Target, a stress-response A/B barrel domain-containing protein from Hyphomicrobiales: MQHMAVFNLRYAPESSEEASFIKTIEYLGTLQGVKNYKVWRQTGAQADFAFAISMEFETVADFRSYMLNEDHLNFAYDKWYPHIRNSMDINLEEMTDKEVGRP

Starting binder, a nanobody (VHH) of 123 residues: QVQLQESGGGLVQAGGSLRLSCAASGQIFRLLTVGWFRQAPGKEREFVALISGFPGSTYYADSVQGRFTISRDNAETTVYLQMNSLKPEDTAVYYCAATAYRYTTRPEDYAYWGQGTQVTVSS

Computed backbone of the complex, before any changes:
């Protein structure tokens, strides 16, 4: 499954606080169960969010374990939420060939 | 791992008050958002109130806003729901639940659930 968070920061674009935060969130990619961790900059002209992170988990159970992991929870409260102006979580499962009408 | 146990339910007259407690075991409980849900006979489980683990923000369903207060003790092992000005419509089984999300009113997002405590409000 794919987990994404889209977000805006409380800091001015291209500020040192922005750069420091982007470096700090690399930590999330080191947590147990996280695969294919990426940090994204939005390039769309009328998008509501400037940044994203994305990660994958082999199972929903692995994702739930990540969400409930104390290191993740402490990081979220200490290093993520204080810097976020607004955000939205996006959790995705790939639709099967049958569901989309592929033979 | 977290285990939740509600207490403090009972029978009360309309206009009265009750205080529900949600006691938890497990070290991560202090980091979780705790919500109260309720279910009346023949109805779906509905959101009542939540309190986040940080910064301790609260959010209430419109039907209870101003009458109910959710709080968390200093030891971070117990969450309370103070219910004032109770109405017969508040009659339900009340459940506490916990989630890793900072904010959600959806029951399916809650990972841990208590067994429930009955609240009955008589006319």
């Amino acid at each position: 499954m794919q987990h994404m968070a889209v977000f805006n920061l409380r800091y001015a674009p291209e500020s040192s606080e922005e750069a420091s935060f982007i470096k700090t969130i690399e930590y999330l990619g080191t947590l147990q169960g996280v695969k294919n961790y990426k940090v994204w900059r939005q390039t769309g002209a009328q998008a509501d969010f400037a940044f994203a992170i994305s990660m994958e988990f082999e199972t929903v159970a692995d994702f739930r374990s990540y969400m409930l992991n104390e290191d993740h929870l402490n990081f979220a409260y200490d290093k993520w939420y204080p810097h976020i102006r607004n955000s939205m979580d996006i959790n995705l499962e790939e639709m099967t060939d049958k569901e989309v009408g592929r033979p | 791992q977290v285990q939740l146990q509600e207490s403090g339910g009972g029978l009360v007259q309309a206009g009265g008050s009750l205080r529900l407690s949600c006691a938890a075991s497990g070290q991560i409980f202090r980091l979780l958002t705790v919500g109260w849900f309720r279910q009346a006979p023949g109805k779906e489980r509905e959101f009542v109130a939540l309190i986040s683990g940080f910064p301790g923000s609260t959010y209430y369903a419109d039907s209870v806003q101003g009458r109910f207060t959710i709080s968390r003790d200093n030891a971070e092992t117990t969450v309370y729901l103070q219910m004032n000005s109770l109405k017969p419509e508040d009659t339900a089984v009340y459940y506490c639940a916990a989630t890793a999300y900072r904010y959600t009113t959806r029951p399916e997002d809650y990972a841990y659930w208590g067994q429930g405590t009955q609240v009955t409000v008589s006319s």

The site lay mostly on a helical stretch of the target. From the binder's CDR1 loop, Ile28, Leu31 and Leu32 gathered around target Leu73, with contacts extending to Glu70 and Asn74. In CDR2, Phe54 rested against target Tyr77, which also formed a hydrogen bond with the backbone of binder Gly53. In CDR3, Ala100, Tyr101 and Tyr112 covered target Met67 and Leu68, while Arg102 leaned on target Tyr81. Binder Tyr101 also formed a hydrogen bond to Asn91, on a strand of the target.

Residues are numbered sequentially along each chain, without an antibody numbering scheme. All structures and outcomes here are computational predictions, and real binding could differ. Each variant was made from the best design so far and compared with it.

The first variant, F54Y, ranked about level with the starting design and was not kept. Tyrosine is phenylalanine with an added hydroxyl, and the new CDR2 ring stayed against target Tyr77 while also reaching Tyr81. However, the backbone hydrogen bond from binder Gly53 to target Tyr77 disappeared, so the gain and the loss may have cancelled.

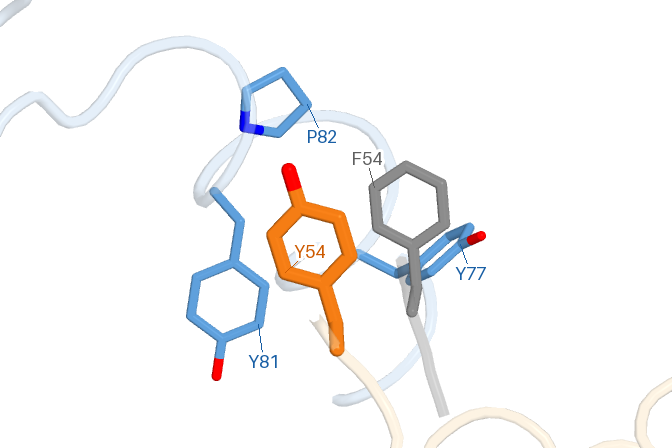
F54Y is shown with the old side chain in gray, the new one in orange, and target Tyr77, Tyr81 and Pro82 in blue. Here and below, any dashes link polar atoms that lie close in one sampled model; only those that persist from model to model count as bonds in the text.

Y101Q, in CDR3, scored below the starting design and was dropped. The tyrosine had lain against target Met67 and hydrogen-bonded to Asn91, whereas the variant could not be placed reliably on the target. Glutamine can form hydrogen bonds but has no broad nonpolar face, which suggests that the ring mattered.

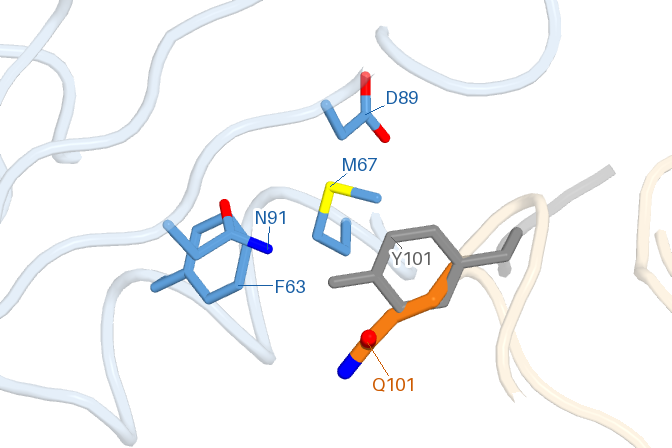
Y101Q is shown with target Phe63, Met67, Asp89 and Asn91.

A variant combining R30S, L31M, S52L and R102N ranked worse and was set aside. Binder Leu31 had contacted target Glu70, Leu73 and Asn74, and binder Arg102 had met target Tyr81, while Arg30 and Ser52 had only grazed the target. With four edits and no dependable structure of the new complex, the loss could not be assigned to any one position.

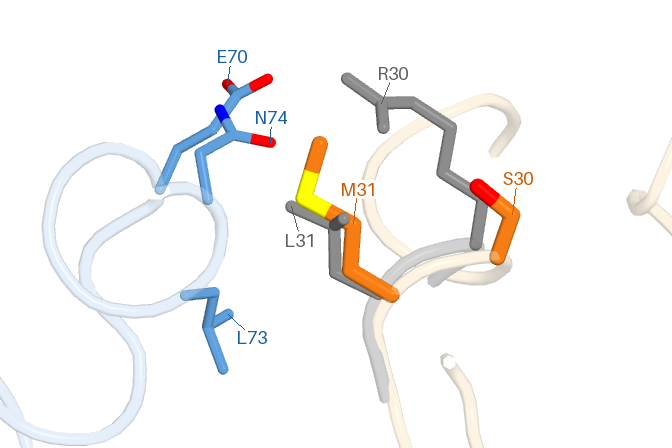
L31M and R30S are shown near target Glu70, Leu73 and Asn74, with the variant laid onto the earlier design's pose.

With Y112K, predicted affinity was lower, so the tyrosine stayed. Its ring, in CDR3, had covered target Leu68, and the lysine variant's position on the target was uncertain. A flexible, charged side chain was probably a poor partner for a nonpolar leucine.

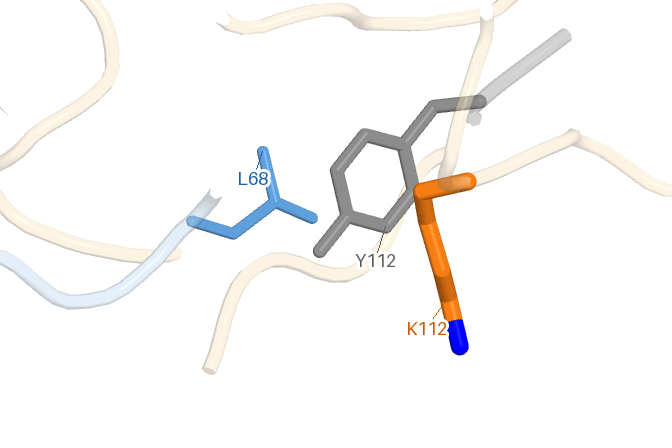
Y112K is shown beside target Leu68.

The neighbouring edit A111M was inferior by the score and was also discarded. Alanine had made only glancing contact with target Leu68. A longer nonpolar side chain can fill a gap, but here no trustworthy arrangement of the complex emerged, perhaps because methionine needed more room than was available.

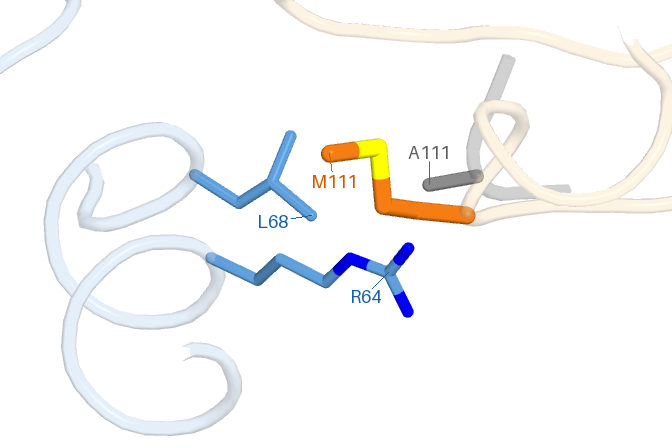
A111M is shown with target Arg64 and Leu68.

G53S, in CDR2, scored above the starting design and became the best design so far. The backbone hydrogen bond to target Tyr77 gave way to faint contacts with Tyr77 and Tyr81, which did not explain the gain. Serine allows fewer backbone shapes than glycine, so one possibility is that it steadied the loop.

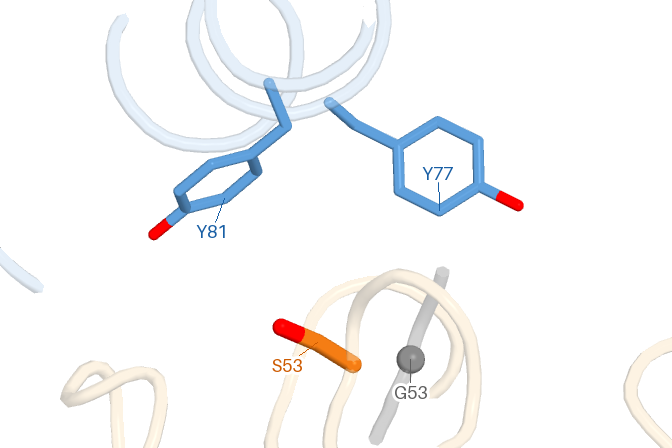
G53S is shown with target Tyr77 and Tyr81.

On this new background, R30I ranked far worse and was rejected. The CDR1 arginine had only brushed target Asn74 and Tyr77, yet replacing it left the binder without a well-defined placement. Such light contacts did not account for so large a loss. The arginine's charge or its influence on loop shape may have contributed.

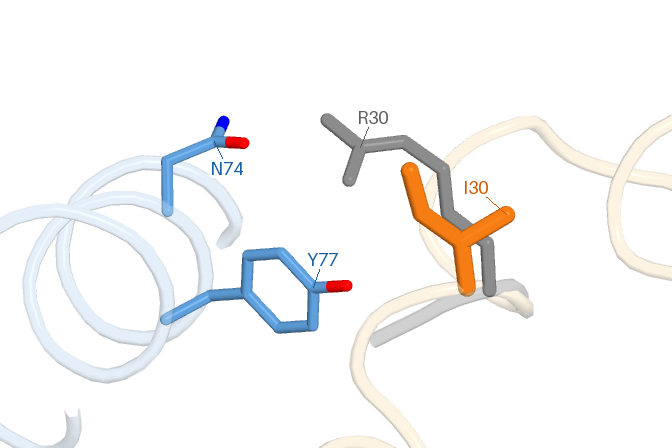
R30I is shown near target Asn74 and Tyr77, with the variant laid onto the earlier design's pose.

Together, R30L, L31F, F54A and R102L scored far below the best design so far, and none was kept. Binder Leu31 had been touching target Leu73, Asn74 and Tyr77, and binder Phe54 had spread across target Tyr77, Tyr81 and Pro82. The variant gave no reliable complex. Losing the ring at position 54 was a plausible cause, but so were enlarging residue 31 and removing the two arginines.

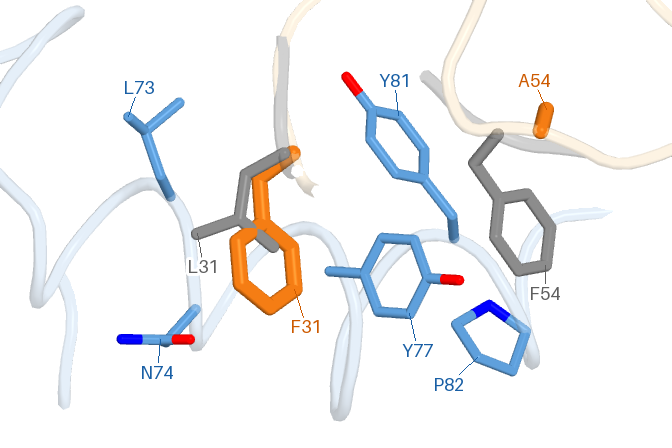
L31F and F54A are shown on the earlier design's pose, with target Leu73, Asn74, Tyr77, Tyr81 and Pro82.

L31I alone was expected to reduce affinity sharply and was not adopted. Leucine had fitted against target Leu73, Asn74 and Tyr77, but with isoleucine the binder's placement became doubtful. The two residues have the same atoms, with isoleucine branching closer to the backbone, so shape probably mattered here more than nonpolar character alone.

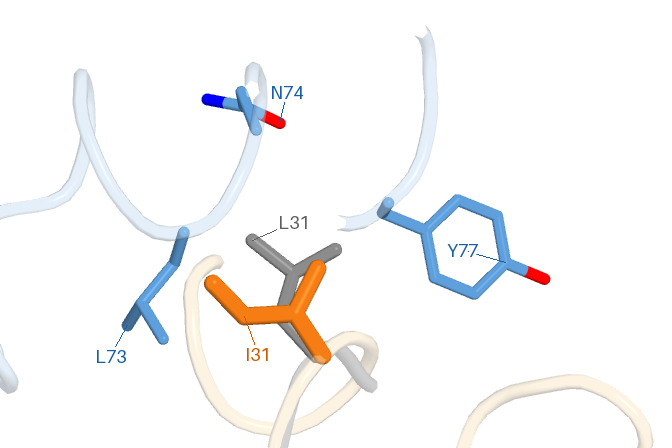
L31I is shown near target Leu73, Asn74 and Tyr77, with the variant laid onto the earlier design's pose.

F54Y, now made alongside Ser53, ranked better and was carried forward. Both rings contacted target Tyr77, Tyr81 and Pro82, so no new partner explained the gain. The same edit had been neutral beside Gly53, where it came with the loss of a backbone hydrogen bond. That bond was already absent here, which may be why the outcome differed: an edit's value can depend on its neighbours.

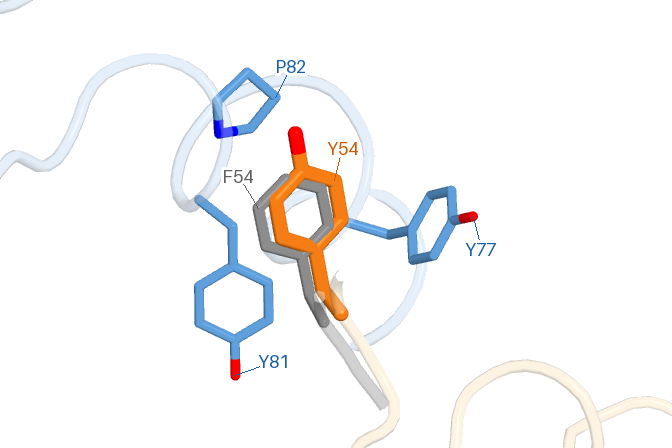
F54Y is shown with target Tyr77, Tyr81 and Pro82.

L31R left the score essentially unchanged, and leucine was retained. Arginine preserved the contacts with target Leu73 and Tyr77 and formed a hydrogen bond to Asn74, while binder Ala100 lost contact with target Leu68. Its unbranched hydrocarbon stem may have stood in for leucine in a way that isoleucine could not.

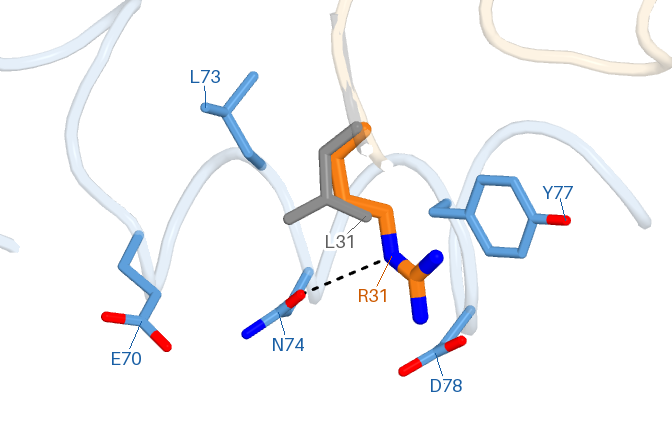
L31R is shown with target Glu70, Leu73, Asn74, Tyr77 and Asp78.

The CDR3 pair R102Y and P107A ranked on a par with the best design so far and was not taken up. Tyrosine lay against target Tyr81 as arginine had, and residue 107 had no consistent target contact before or after. Arginine and tyrosine both carry flat groups that can rest on an aromatic ring, which may have made the exchange tolerable.

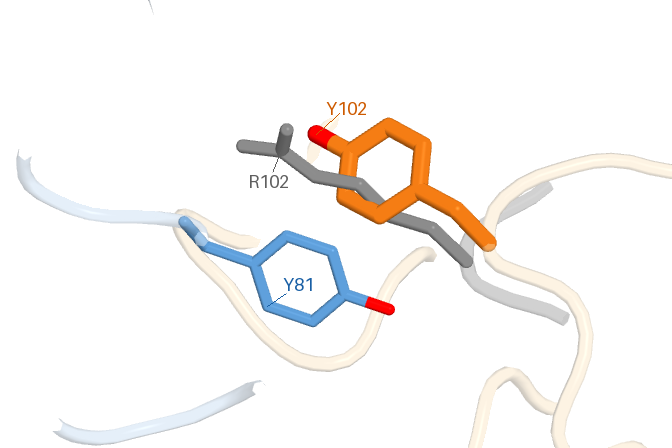
R102Y is shown beside target Tyr81.

Predicted affinity was lower with Y54R, so Tyr54 remained. Arginine kept contact with target Tyr77 and made a salt bridge to Asp78, but gave up Tyr81 and Pro82. Other contacts shifted too: binder Leu31 traded target Tyr77 for Glu70, binder Ser53 gained target Tyr77, and binder Ile28 lost target Leu73. The new charge pair apparently did not repay the lost packing.

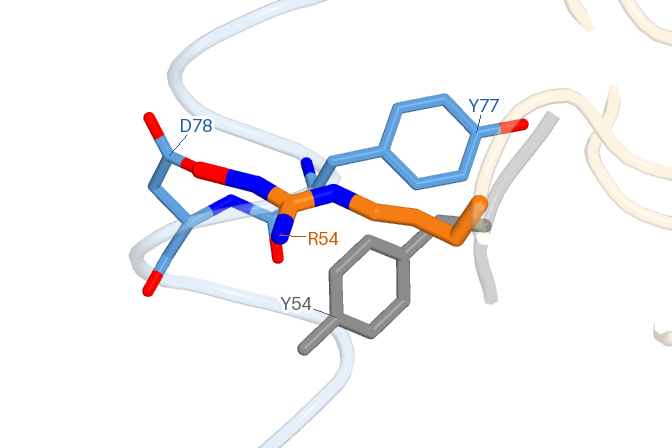
Y54R is shown with target Tyr77 and Asp78, with the old binder laid onto the new pose.

The variant carrying I28T, S52Q, Y101F and R102Y was superior by the score, and all four edits were kept. Thr28 retained the contacts with target Glu70 and Leu73, Tyr102 retained target Tyr81, and residue 52 still had no stable partner on the target. Phe101 lost the hydrogen bond to target Asn91 but met Phe63 as well as Met67, a nonpolar setting suited to a plain ring. Binder Ser53 also settled against target Tyr77. No single edit could be credited, although the hydrogen bond was evidently dispensable in this combination.

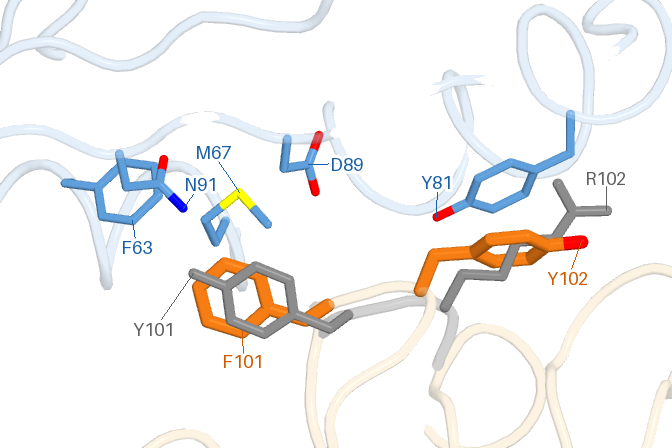
Y101F and R102Y are shown with target Phe63, Met67, Tyr81, Asp89 and Asn91.

P55G with T99S was expected to enhance affinity, and this variant became the best design so far. Neither position, in CDR2 and CDR3 respectively, made lasting contact with the target before or after, so the contacts offered no explanation. Each adjoined a contacting binder residue, Tyr54 or Ala100, and either edit might have helped its loop settle.

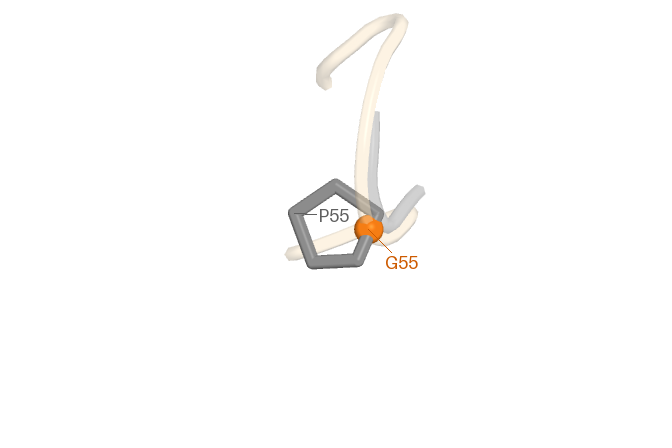
P55G is shown with no target residue close enough to be drawn.

L31I, tried again on this background, scored far below the best design so far and was rejected. Leucine had still been nestled against target Leu73, Asn74 and Tyr77, and isoleucine again left the complex poorly defined. The repeat strengthened the inference that branching next to the backbone did not suit this position.

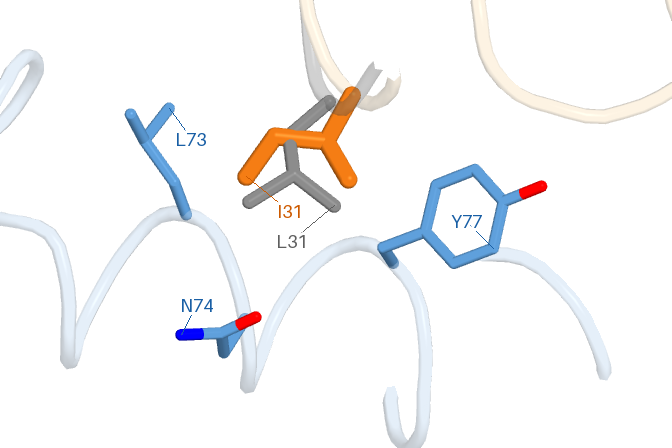
L31I is shown on the earlier design's pose, with target Leu73, Asn74 and Tyr77.

Y112W ranked worse and was not kept. Tryptophan still touched target Leu68, but binder Ala100 lost its own contact with that leucine. The larger ring system may have held this part of CDR3 away from the helix, so being aromatic was apparently not enough.

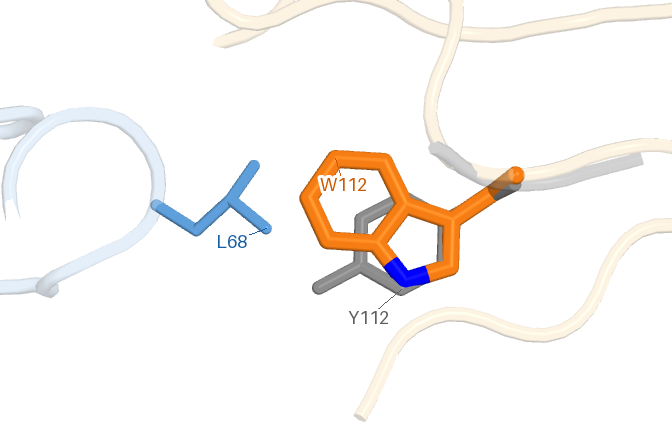
Y112W is shown beside target Leu68.

The best design overall carried I28T, S52Q, G53S, F54Y, P55G, T99S, Y101F and R102Y. It ranked far better than the starting design, and its interface was predicted with confidence.

Its sequence was: QVQLQESGGGLVQAGGSLRLSCAASGQTFRLLTVGWFRQAPGKEREFVALIQSYGGSTYYADSVQGRFTISRDNAETTVYLQMNSLKPEDTAVYYCAASAFYYTTRPEDYAYWGQGTQVTVSS

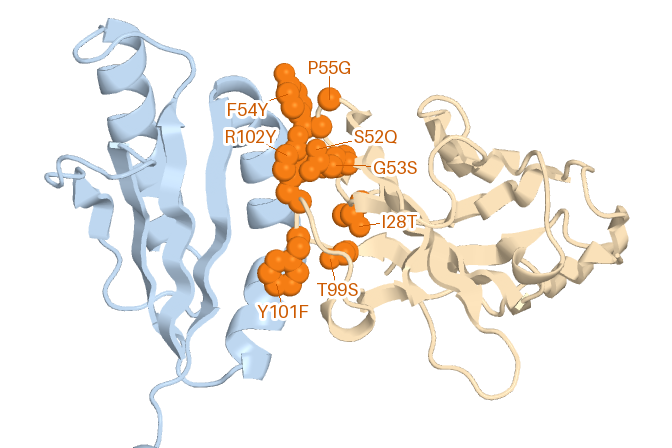
The whole final complex is shown with the target in pale blue, the binder in pale orange, and the side chains that differ from the start as orange spheres.

Against this target, the predictions favored close packing on three neighbouring patches. Around target Leu73, the contacts came from binder Thr28, Leu31 and Leu32. Position 31 suited leucine and tolerated arginine, both unbranched next to the backbone. Binder Arg30 appeared worth keeping despite its light contacts, since every variant that replaced it ranked worse, although only R30I tested it alone.

At target Tyr77, Tyr81 and Pro82, the predictions favored serine at binder position 53 followed by tyrosine at 54, with either tyrosine or arginine at 102 against Tyr81. At target Phe63, Met67 and Leu68, they favored an aromatic ring at binder position 101 and tyrosine at 112, beside the small alanines at 100 and 111.

The edits to avoid, by the same predictions, were isoleucine at 30 or 31, added bulk at 111 or 112, and flexible polar or charged side chains in place of the rings at 54, 101 and 112. New hydrogen bonds or salt bridges did not raise predicted affinity where they appeared, and the favored binder met this surface mainly with well-fitted rings and nonpolar side chains.